# Fitting a minibinder to a LysR family domain

The site on this LysR family substrate-binding domain-containing protein from Actinomycetes poses a mixed chemical problem. It presents a strand with backbone groups available for hydrogen bonding, nonpolar side chains, and charged residues, many of them arginines. A binder must cover this surface while compensating the polar groups it takes away from water.

Target sequence: MLLADARGVVTAMDRLSHSASTQARRLSGRLVVGTVGAEAAMPYTRAVLSLLHTRHPQVQIDVRSLHFADHFDALFRHDVDVVFLRPPVPDGIEVQHLATEDRLACLPASDPLAERERITLAQLADRPVIDVPPQVPRVWWDFWAVDPRPGDTPVRHGPVASDVEGLLHLVARGEGMCFLPAAARDLFPRPGVSYVEVTDLPPSTAGLAWLRSNRTEPLIKAVVRSATRIRVTNLSASLDSASATRS

Starting minibinder, 65 residues: DDDIVEFIVTITDEKGRTATAVLEVDLDDDDDDDDEITPDELEAIRREFVISALASLRKMLASDS

Predicted structure:
């Protein structure tokens, strides 16, 4: 009797767990996911999408690459449902934080500062910063250009680049500099470009973004719930010598 | 929080240079008891993290030659 009752409880609990998984797997449809730059390959992106797929195997996940001039507009046009991107974002977009990482100065390899282990924003004051087309939201690019600098010092603007390849090409030619997330050293190595740590540059974030007006849509709720469980707190390399690893 | 799991991947090359990635997974959603991460879900996350982190960390160390 008691053993049969205990087996009955375990069986009911297994069925409840399976039923909850089956109800979650009933969620179906197509989620269009935009990615900017190399966000599709980032550990947090893969973790979020893996959790979503495991929870909701009937949801088709369609991943699309977006250019940074286009990545907010794709949300407003409903060309994508969510975007893995790097804040700041325009009004009307909500973000789930996934990672914080340092930003690096991206300099011509010929720049004397390129040989330094670390530099400051003051040392960069007279270097022009590569600019972007006017359709890119200025609040977003002002953050990435660090415009204005501390003390409201004006930023000298260099030539305009339309995409990351154009940006890095201009840097390699000595036409200016930019600031990029630390992951860019791994993802966008280029002859003629060096990445240098900047000691007084605030870090940047990466996140999952969606339209506020869409936050109750079932597929968006599902991916956002998955994203709330994930955070990458470190993605870095030591260049000078072995540091004791922490585990 | 007691419900946080950390996955840490560290690689070290023959020159002693290291590269590290850390992923935190929050196992419990305060707003929904049915939204707990299962062991199978956690393993799927771990697997994808290890694969992607190793690839990224190897590129970081290689690019710094």
């Amino acid at each position: 009797m008691l053993l049969a009752d205990a087996r009955g409880v375990v069986t009911a609990m297994d069925r409840l767990s399976h039923s909850a998984s089956t109800q979650a797997r009933r969620l179906s449809g197509r989620l269009v996911v935009g990615t900017v730059g190399a966000e599709a390959a980032m550990p947090y992106t893969r973790a979020v999408l893996s959790l979503l797929h495991t929870r909701h195997p009937q949801v088709q996940i369609d991943v699309r690459s977006l250019h940074f001039a286009d990545h907010f507009d794709a949300l407003f046009r409903h060309d994508v449902d969510v975007v893995f991107l790097r804040p700041p974002v325009p009004d009307g977009i909500e973000v789930q934080h996934l990672a914080t990482e340092d930003r690096l100065a991206c300099l011509p390899a010929s720049d004397p500062l390129a040989e330094r282990e670390r530099i400051t924003l003051a040392q960069l004051a007279d270097r022009p910063v590569i600019d972007v087309p006017p359709q890119v939201p200025r609040v977003w690019w002002d953050f990435w250009a660090v415009d204005p600098r501390p003390g409201d010092t004006p930023v000298r603007h260099g030539p305009v680049a339309s995409d990351v390849e154009g940006l890095l090409h201009l840097v390699a030619r000595g036409e200016g500099m930019c600031f990029l997330p630390a992951a860019a050293r791994d993802l966008f190595p280029r002859p003629g470009v060096s990445y240098v740590e900047v000691t007084d540059l605030p870090p940047s974030t990466a996140g999952l973004a969606w339209l506020r007006s869409n936050r109750t849509e079932p597929l968006i709720k599902a991916v956002v719930r998955s994203a709330t469980r994930i955070r990458v707190t470190n993605l870095s390399a030591s260049l000078d010598s072995a540091s004791a690893t922490r585990s | 929080d007691d419900d946080i799991v950390e996955f840490i991947v560290t690689i070290t090359d023959e020159k002693g240079r290291t590269a590290t990635a850390v992923l935190e997974v929050d196992l419990d959603d305060d707003d929904d008891d049915d939204d707990e991460i299962t062991p199978d879900e956690l393993e799927a996350i771990r697997r994808e993290f290890v694969i992607s982190a190793l690839a990224s960390l190897r590129k970081m160390l290689a690019s710094d030659s």

The starting binder pairs its second strand with target residues from Arg229 to Ser238, brings an acidic loop up to target Arg55 and Arg225, and lays its helix across target Pro43 and Leu51. All structures and outcomes here come from prediction, not from measurement. Mutations are always in the binder, and each variant is compared with the parent sequence, the best design up to that point.

## 1. Ala19Glu and Met60Arg

What happens when nonpolar residues in the strand and helix become charged?

Result: The calculation has no clear preference, and the parent sequence stays. Glu19 loses the alanine's contact with target Ala237. Arg60 forms a salt bridge with target Asp186 but gives up the methionine's contacts with target Leu235, Ser236 and Ala237. Gains and losses may cancel.

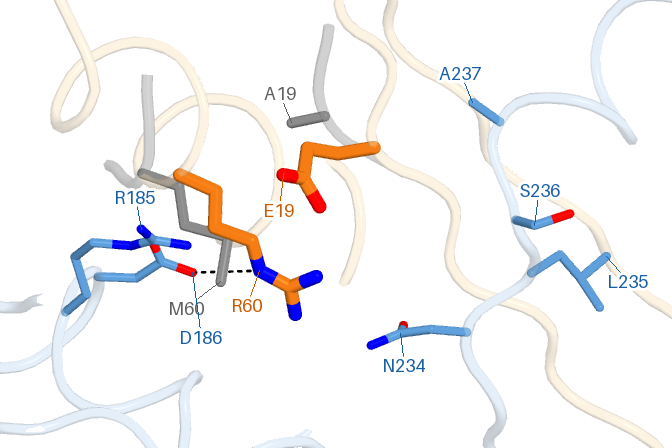
Met60Arg and Ala19Glu near target Asp186, Leu235 and Ala237, with old side chains in gray, new ones in orange and target residues in blue. The close-ups each come from a single predicted structure, whose polar contacts are dashed; the text counts only contacts that most of the models share.

## 2. Thr18Trp

How does a large aromatic residue fare early in the pairing strand?

Result: Predicted binding is about the same, so Thr18 remains. Tryptophan keeps the backbone pairing with target Ser238 and adds contact with that residue and target Ala237. The extra contact brings no evident benefit.

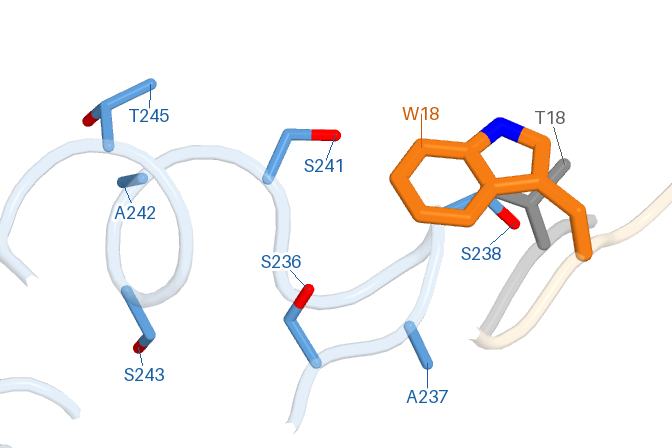
Thr18Trp beside target Ser236, Ala237 and Ser238.

## 3. Leu27Ile and Asp64Phe

What follows from an isomer swap in the loop and an aromatic ring at the helix end?

Result: The variant is predicted to bind more tightly and becomes the parent sequence. Residue 27 keeps its backbone hydrogen bond to target Arg229. Asp64 has no lasting partner, whereas Phe64 rests against target Arg185, Ala237 and Leu239. Burial of the ring is a plausible cause, although the mutations are not tested separately.

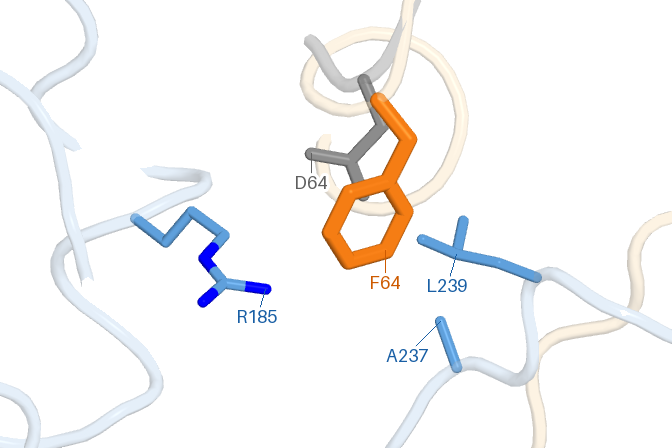
Asp64Phe with target Arg185, Ala237 and Leu239.

## 4. Phe64Met

How does a flexible nonpolar chain compare with that ring?

Result: Methionine underperforms in silico, and Phe64 is kept. Met64 still reaches target Leu239 and adds Ser238, but loses target Arg185 and Ala237. A broad, rigid ring probably covers this patch better.

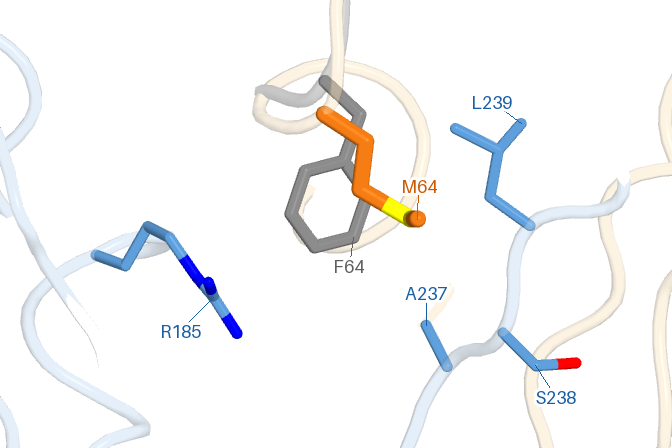
Phe64Met with target Arg185, Ala237, Ser238 and Leu239.

## 5. Ile45Val

What does removing one carbon from this helix residue do?

Result: Valine is favored by the calculation and is carried forward. It keeps the isoleucine's contact with target Leu51 and loses the one with target Ile230. Meanwhile, binder Ile37 reaches target Leu51, and binder Glu36 gains a backbone hydrogen bond to target Arg55. The smaller side chain may let the neighboring loop settle closer.

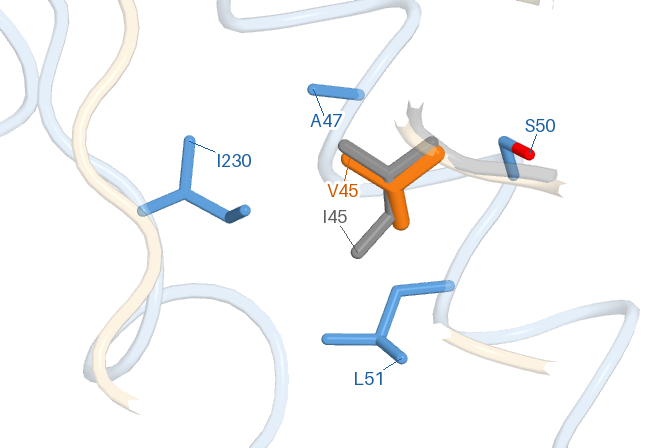
Ile45Val among target Ala47, Ser50, Leu51 and Ile230.

## 6. Val22Leu and Met60Arg

What if a longer strand residue accompanies arginine in the helix?

Result: The pair is predicted to destabilize the complex greatly and is dropped. Leu22 loses the valine's backbone pairing with target Thr233 and Asn234, and binder Thr20 comes unpaired from target Ser236. Arg60 forms a salt bridge with target Asp186 but lies near the positive charge of target Arg185. Both lost pairing and repulsion could contribute.

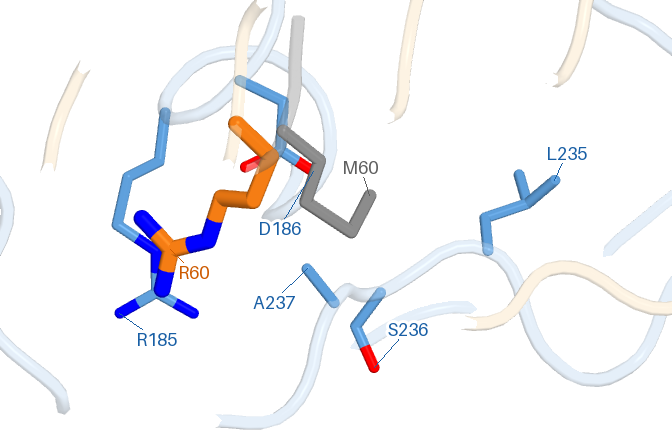
Met60Arg near target Arg185, Asp186 and Ala237.

## 7. Ser56Leu

What comes of making a small polar helix residue larger and nonpolar?

Result: By the model, this variant is more likely to bind, and it becomes the parent sequence. Serine only grazes the target, while leucine meets target Met42, Pro43, Leu187 and Leu235. It appears to fill a hydrophobic space that serine leaves open.

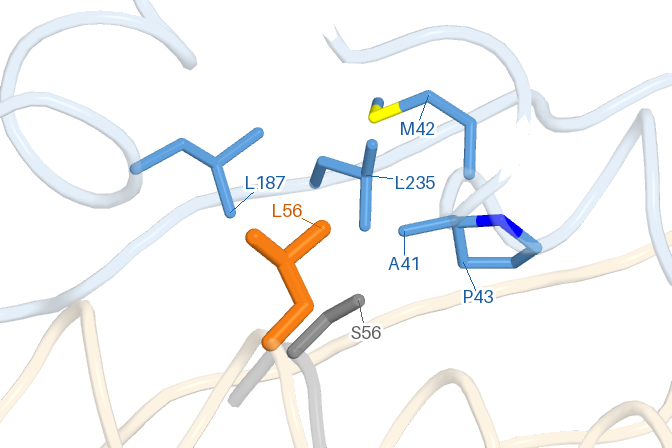
Ser56Leu among target Met42, Pro43, Leu187 and Leu235.

## 8. Ala21Met and Met60Arg

How does the helix arginine fare alongside a methionine in the strand?

Result: The combination is predicted to stabilize the complex, and both mutations are kept. Met21 reaches target Pro43, Val232 and Leu235, where alanine makes little contact. Arg60 gives up the methionine's packing against target Leu235, but forms a salt bridge with target Asp186 and hydrogen bonds to the backbone of target Leu235 and Ala237.

These gains seem to outweigh the lost pairing of binder Thr18 and Thr20 with target Ser238 and Ser236. Neither mutation earns sole credit, and variants 1 and 6 show that the salt bridge does not guarantee a predicted gain.

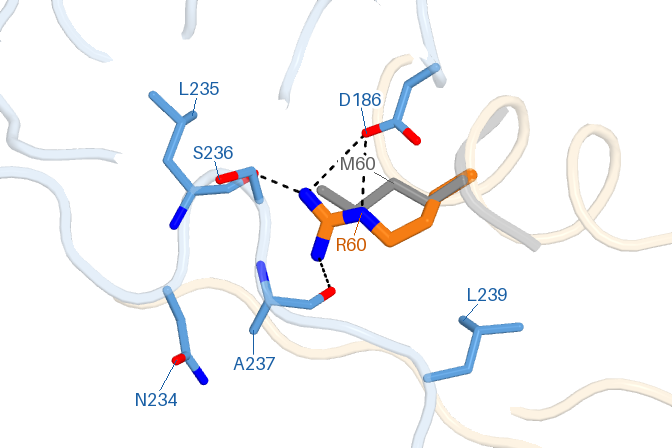
Met60Arg with target Asp186, Leu235, Ala237 and Leu239.

## 9. Val22Leu

What does this strand mutation do on its own?

Result: The variant is predicted to bind more weakly, so Val22 stays. Leucine keeps the backbone pairing with target Thr233 and adds packing there, while binder Thr20 pairs with target Leu235. However, binder Met21 and Arg60 both lose their hold on Leu235. Valine, whose branched shape suits strands, may better preserve the local geometry.

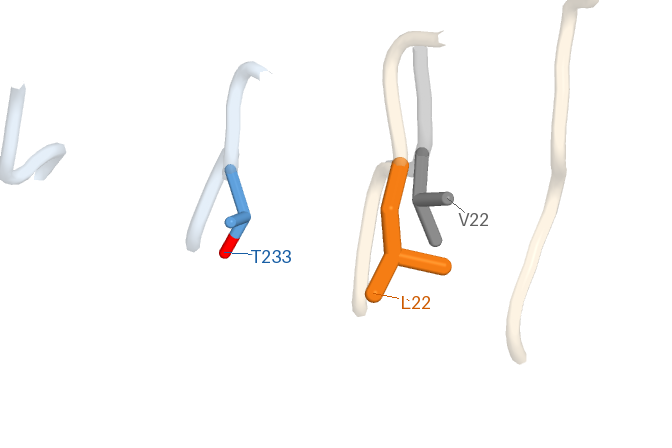
Val22Leu beside target Thr233.

## 10. Asp30Arg and Asp40Ala

What is the effect of reversing a loop charge and removing a helix charge?

Result: The variant ties in silico, and neither mutation is adopted. Residue 30 has no stable target contact in either form, and residue 40 only brushes target Thr54. Both seem too peripheral to matter much.

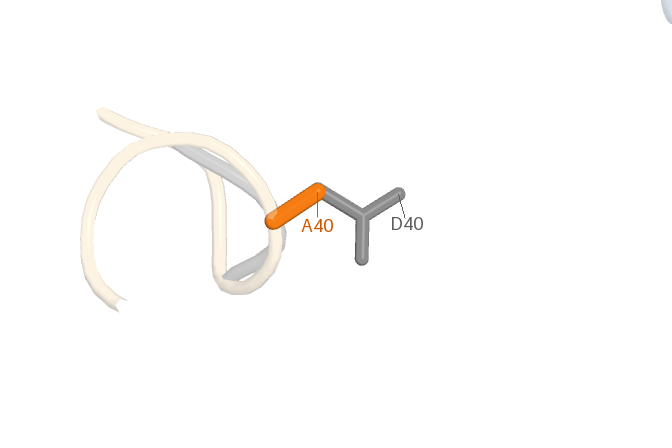
Asp40Ala, with no target residue close enough to be drawn.

## 11. Val22Leu and Asp30Arg

What happens when the strand leucine is combined with the loop charge reversal?

Result: The calculation disfavors the pair, and the parent sequence stands. Arg30 finds no steady partner, and the contact changes repeat those of variant 9, including the separation of binder Met21 and Arg60 from target Leu235. That points to Leu22 as the likely cause.

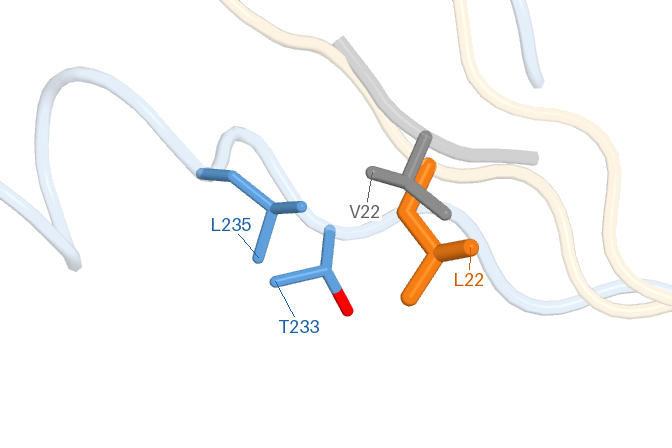
Val22Leu with target Thr233 and Leu235.

## 12. Asp40Ala and Ser52Ala

How do alanines compare with these polar helix residues?

Result: Modelled binding is essentially unchanged, and the parent sequence is retained. Residue 40 stays at the fringe of target Thr54, and Ala52 touches target Pro43 as serine does. The serine hydroxyl therefore looks dispensable.

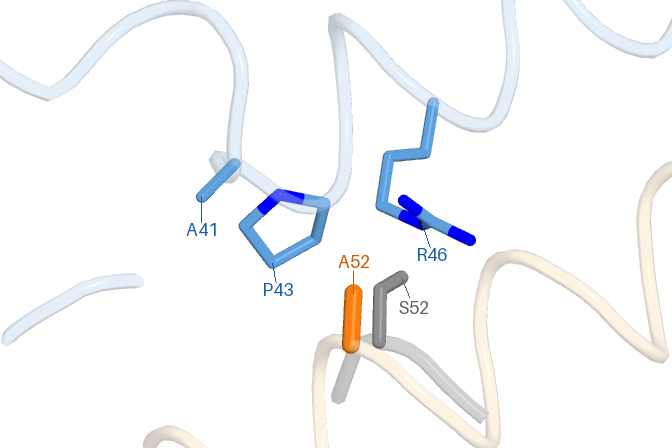
Ser52Ala near target Ala41, Pro43 and Arg46.

## 13. Ile37Trp and Val45Gly

What if the loop gains bulk while the helix loses a side chain?

Result: The model rates this variant far less likely to bind, and it is set aside. Trp37 keeps the isoleucine's contacts with target Leu51 and Arg229 and adds target Arg55 and Ser226. But Gly45 scarcely reaches target Leu51, and binder Glu41 loses it too. Glycine may leave a cavity and loosen the helix, though tryptophan could share the blame.

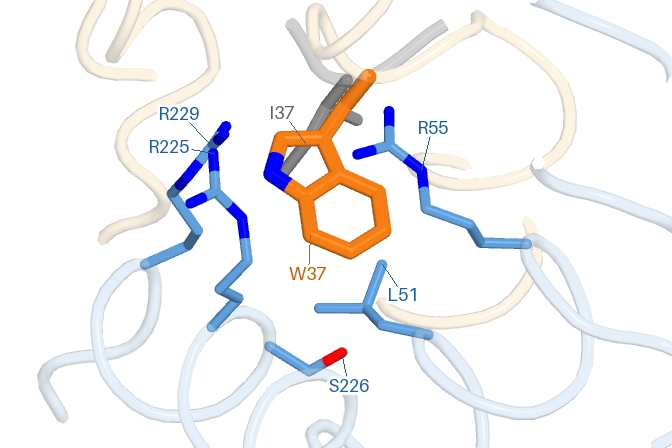
Ile37Trp among target Leu51, Arg55, Ser226 and Arg229.

## 14. Ala53Tyr

What does a large aromatic side chain do in the middle of the helix?

Result: Tyrosine is strongly disfavored by the calculation, so Ala53 remains. Like alanine, it makes only marginal contact with target Pro43. The binder shifts, with its Met21 and Arg60 losing target Leu235 and its Lys59 losing target Asp186. There is probably no room for the ring in the original arrangement.

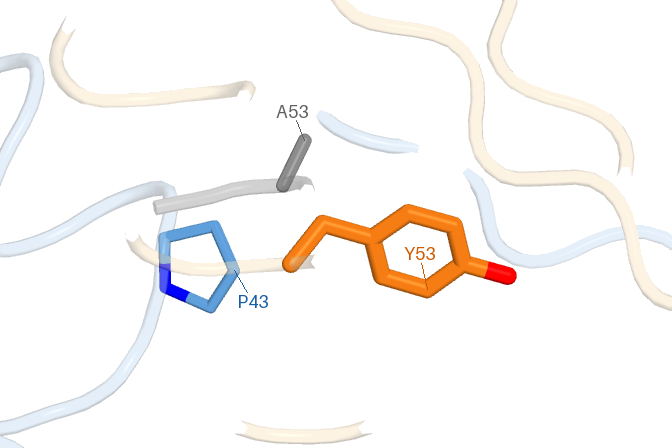
Ala53Tyr beside target Pro43.

## 15. Thr20Ser

Does removing a methyl group from this strand residue matter?

Result: Computed binding stays level, and Thr20 is kept. Either side chain merely skims target Asn234, which suggests that the methyl group adds little to the interface.

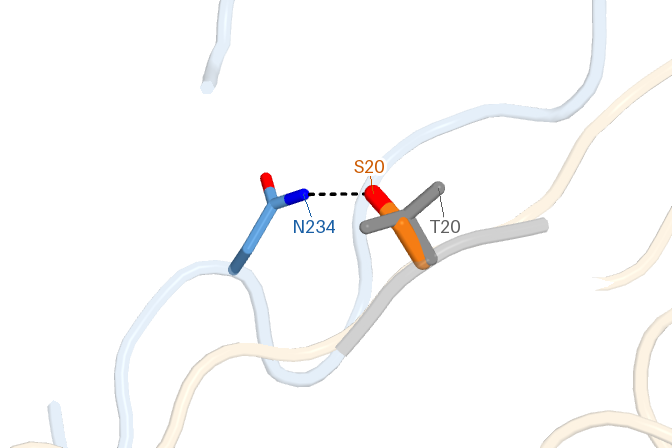
Thr20Ser beside target Asn234.

## 16. Ile37Tyr and Arg60Lys

How does an aromatic loop residue fare together with a different cation in the helix?

Result: The variant is predicted to bind far more weakly and is not kept. Tyr37 retains target Leu51 and Arg229 and adds target Arg55. Lys60 loses the salt bridge to target Asp186 and the hydrogen bonds to the target backbone. The binder also moves, and its Asp35 loses the salt bridge to target Arg55.

Lysine may be unable to reproduce the spread of hydrogen bonds from arginine's guanidinium group. Yet both variants with an aromatic residue 37 fare badly, so the loop could be responsible too.

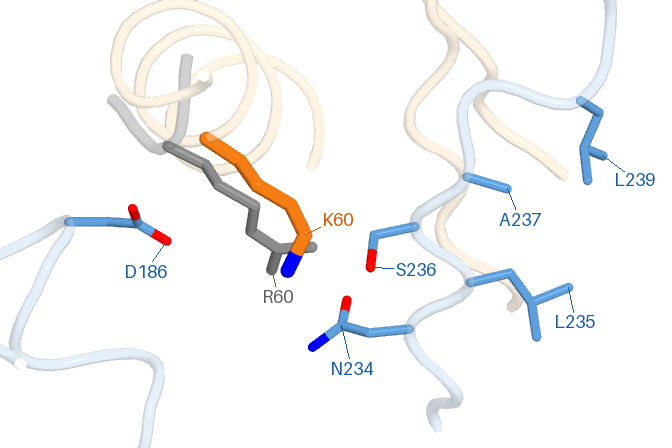
Arg60Lys near target Asp186, Leu235, Ser236 and Ala237.

## The resulting design

The best design is variant 8, which carries Ala21Met, Leu27Ile, Ile45Val, Ser56Leu, Met60Arg and Asp64Phe. It far outperforms the starting design in silico, and its interface is predicted with confidence.

Final sequence: DDDIVEFIVTITDEKGRTATMVLEVDIDDDDDDDDEITPDELEAVRREFVISALALLRKRLASFS

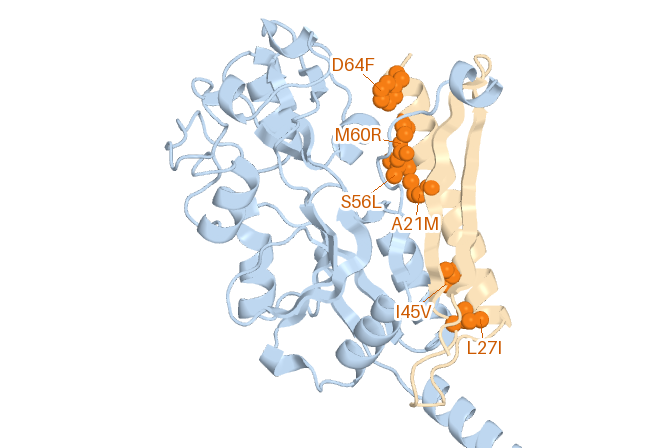
The whole final complex, with the target in pale blue, the binder in pale orange and side chains that differ from the start as orange spheres.

## What this target wants from a binder

The predictions favor a strand that pairs through binder residues 22, 24 and 26 with target Thr233, Arg231 and Arg229, supported by well-fitted nonpolar side chains. Binder Leu56 and Met21 cover the patch around target Pro43, binder Val45 and Ile37 meet target Leu51, and binder Phe64 lies against target Leu239.

Around these, the favored design matches charges. Binder Asp35, Glu41 and Glu48 face target arginines, although no variant tests them. Binder Arg60 links target Asp186 to the nearby target backbone, and is favored here in company with Met21.

The calculations argue against leucine at binder position 22, tyrosine at 53 and methionine at 64. They also disfavor an aromatic residue 37 combined with Gly45 or Lys60, while appearing indifferent to the changes tried at 18, 20, 30, 40 and 52. Overall, they favor side chains sized to the available space, adding nonpolar contact without displacing the rest of the binder.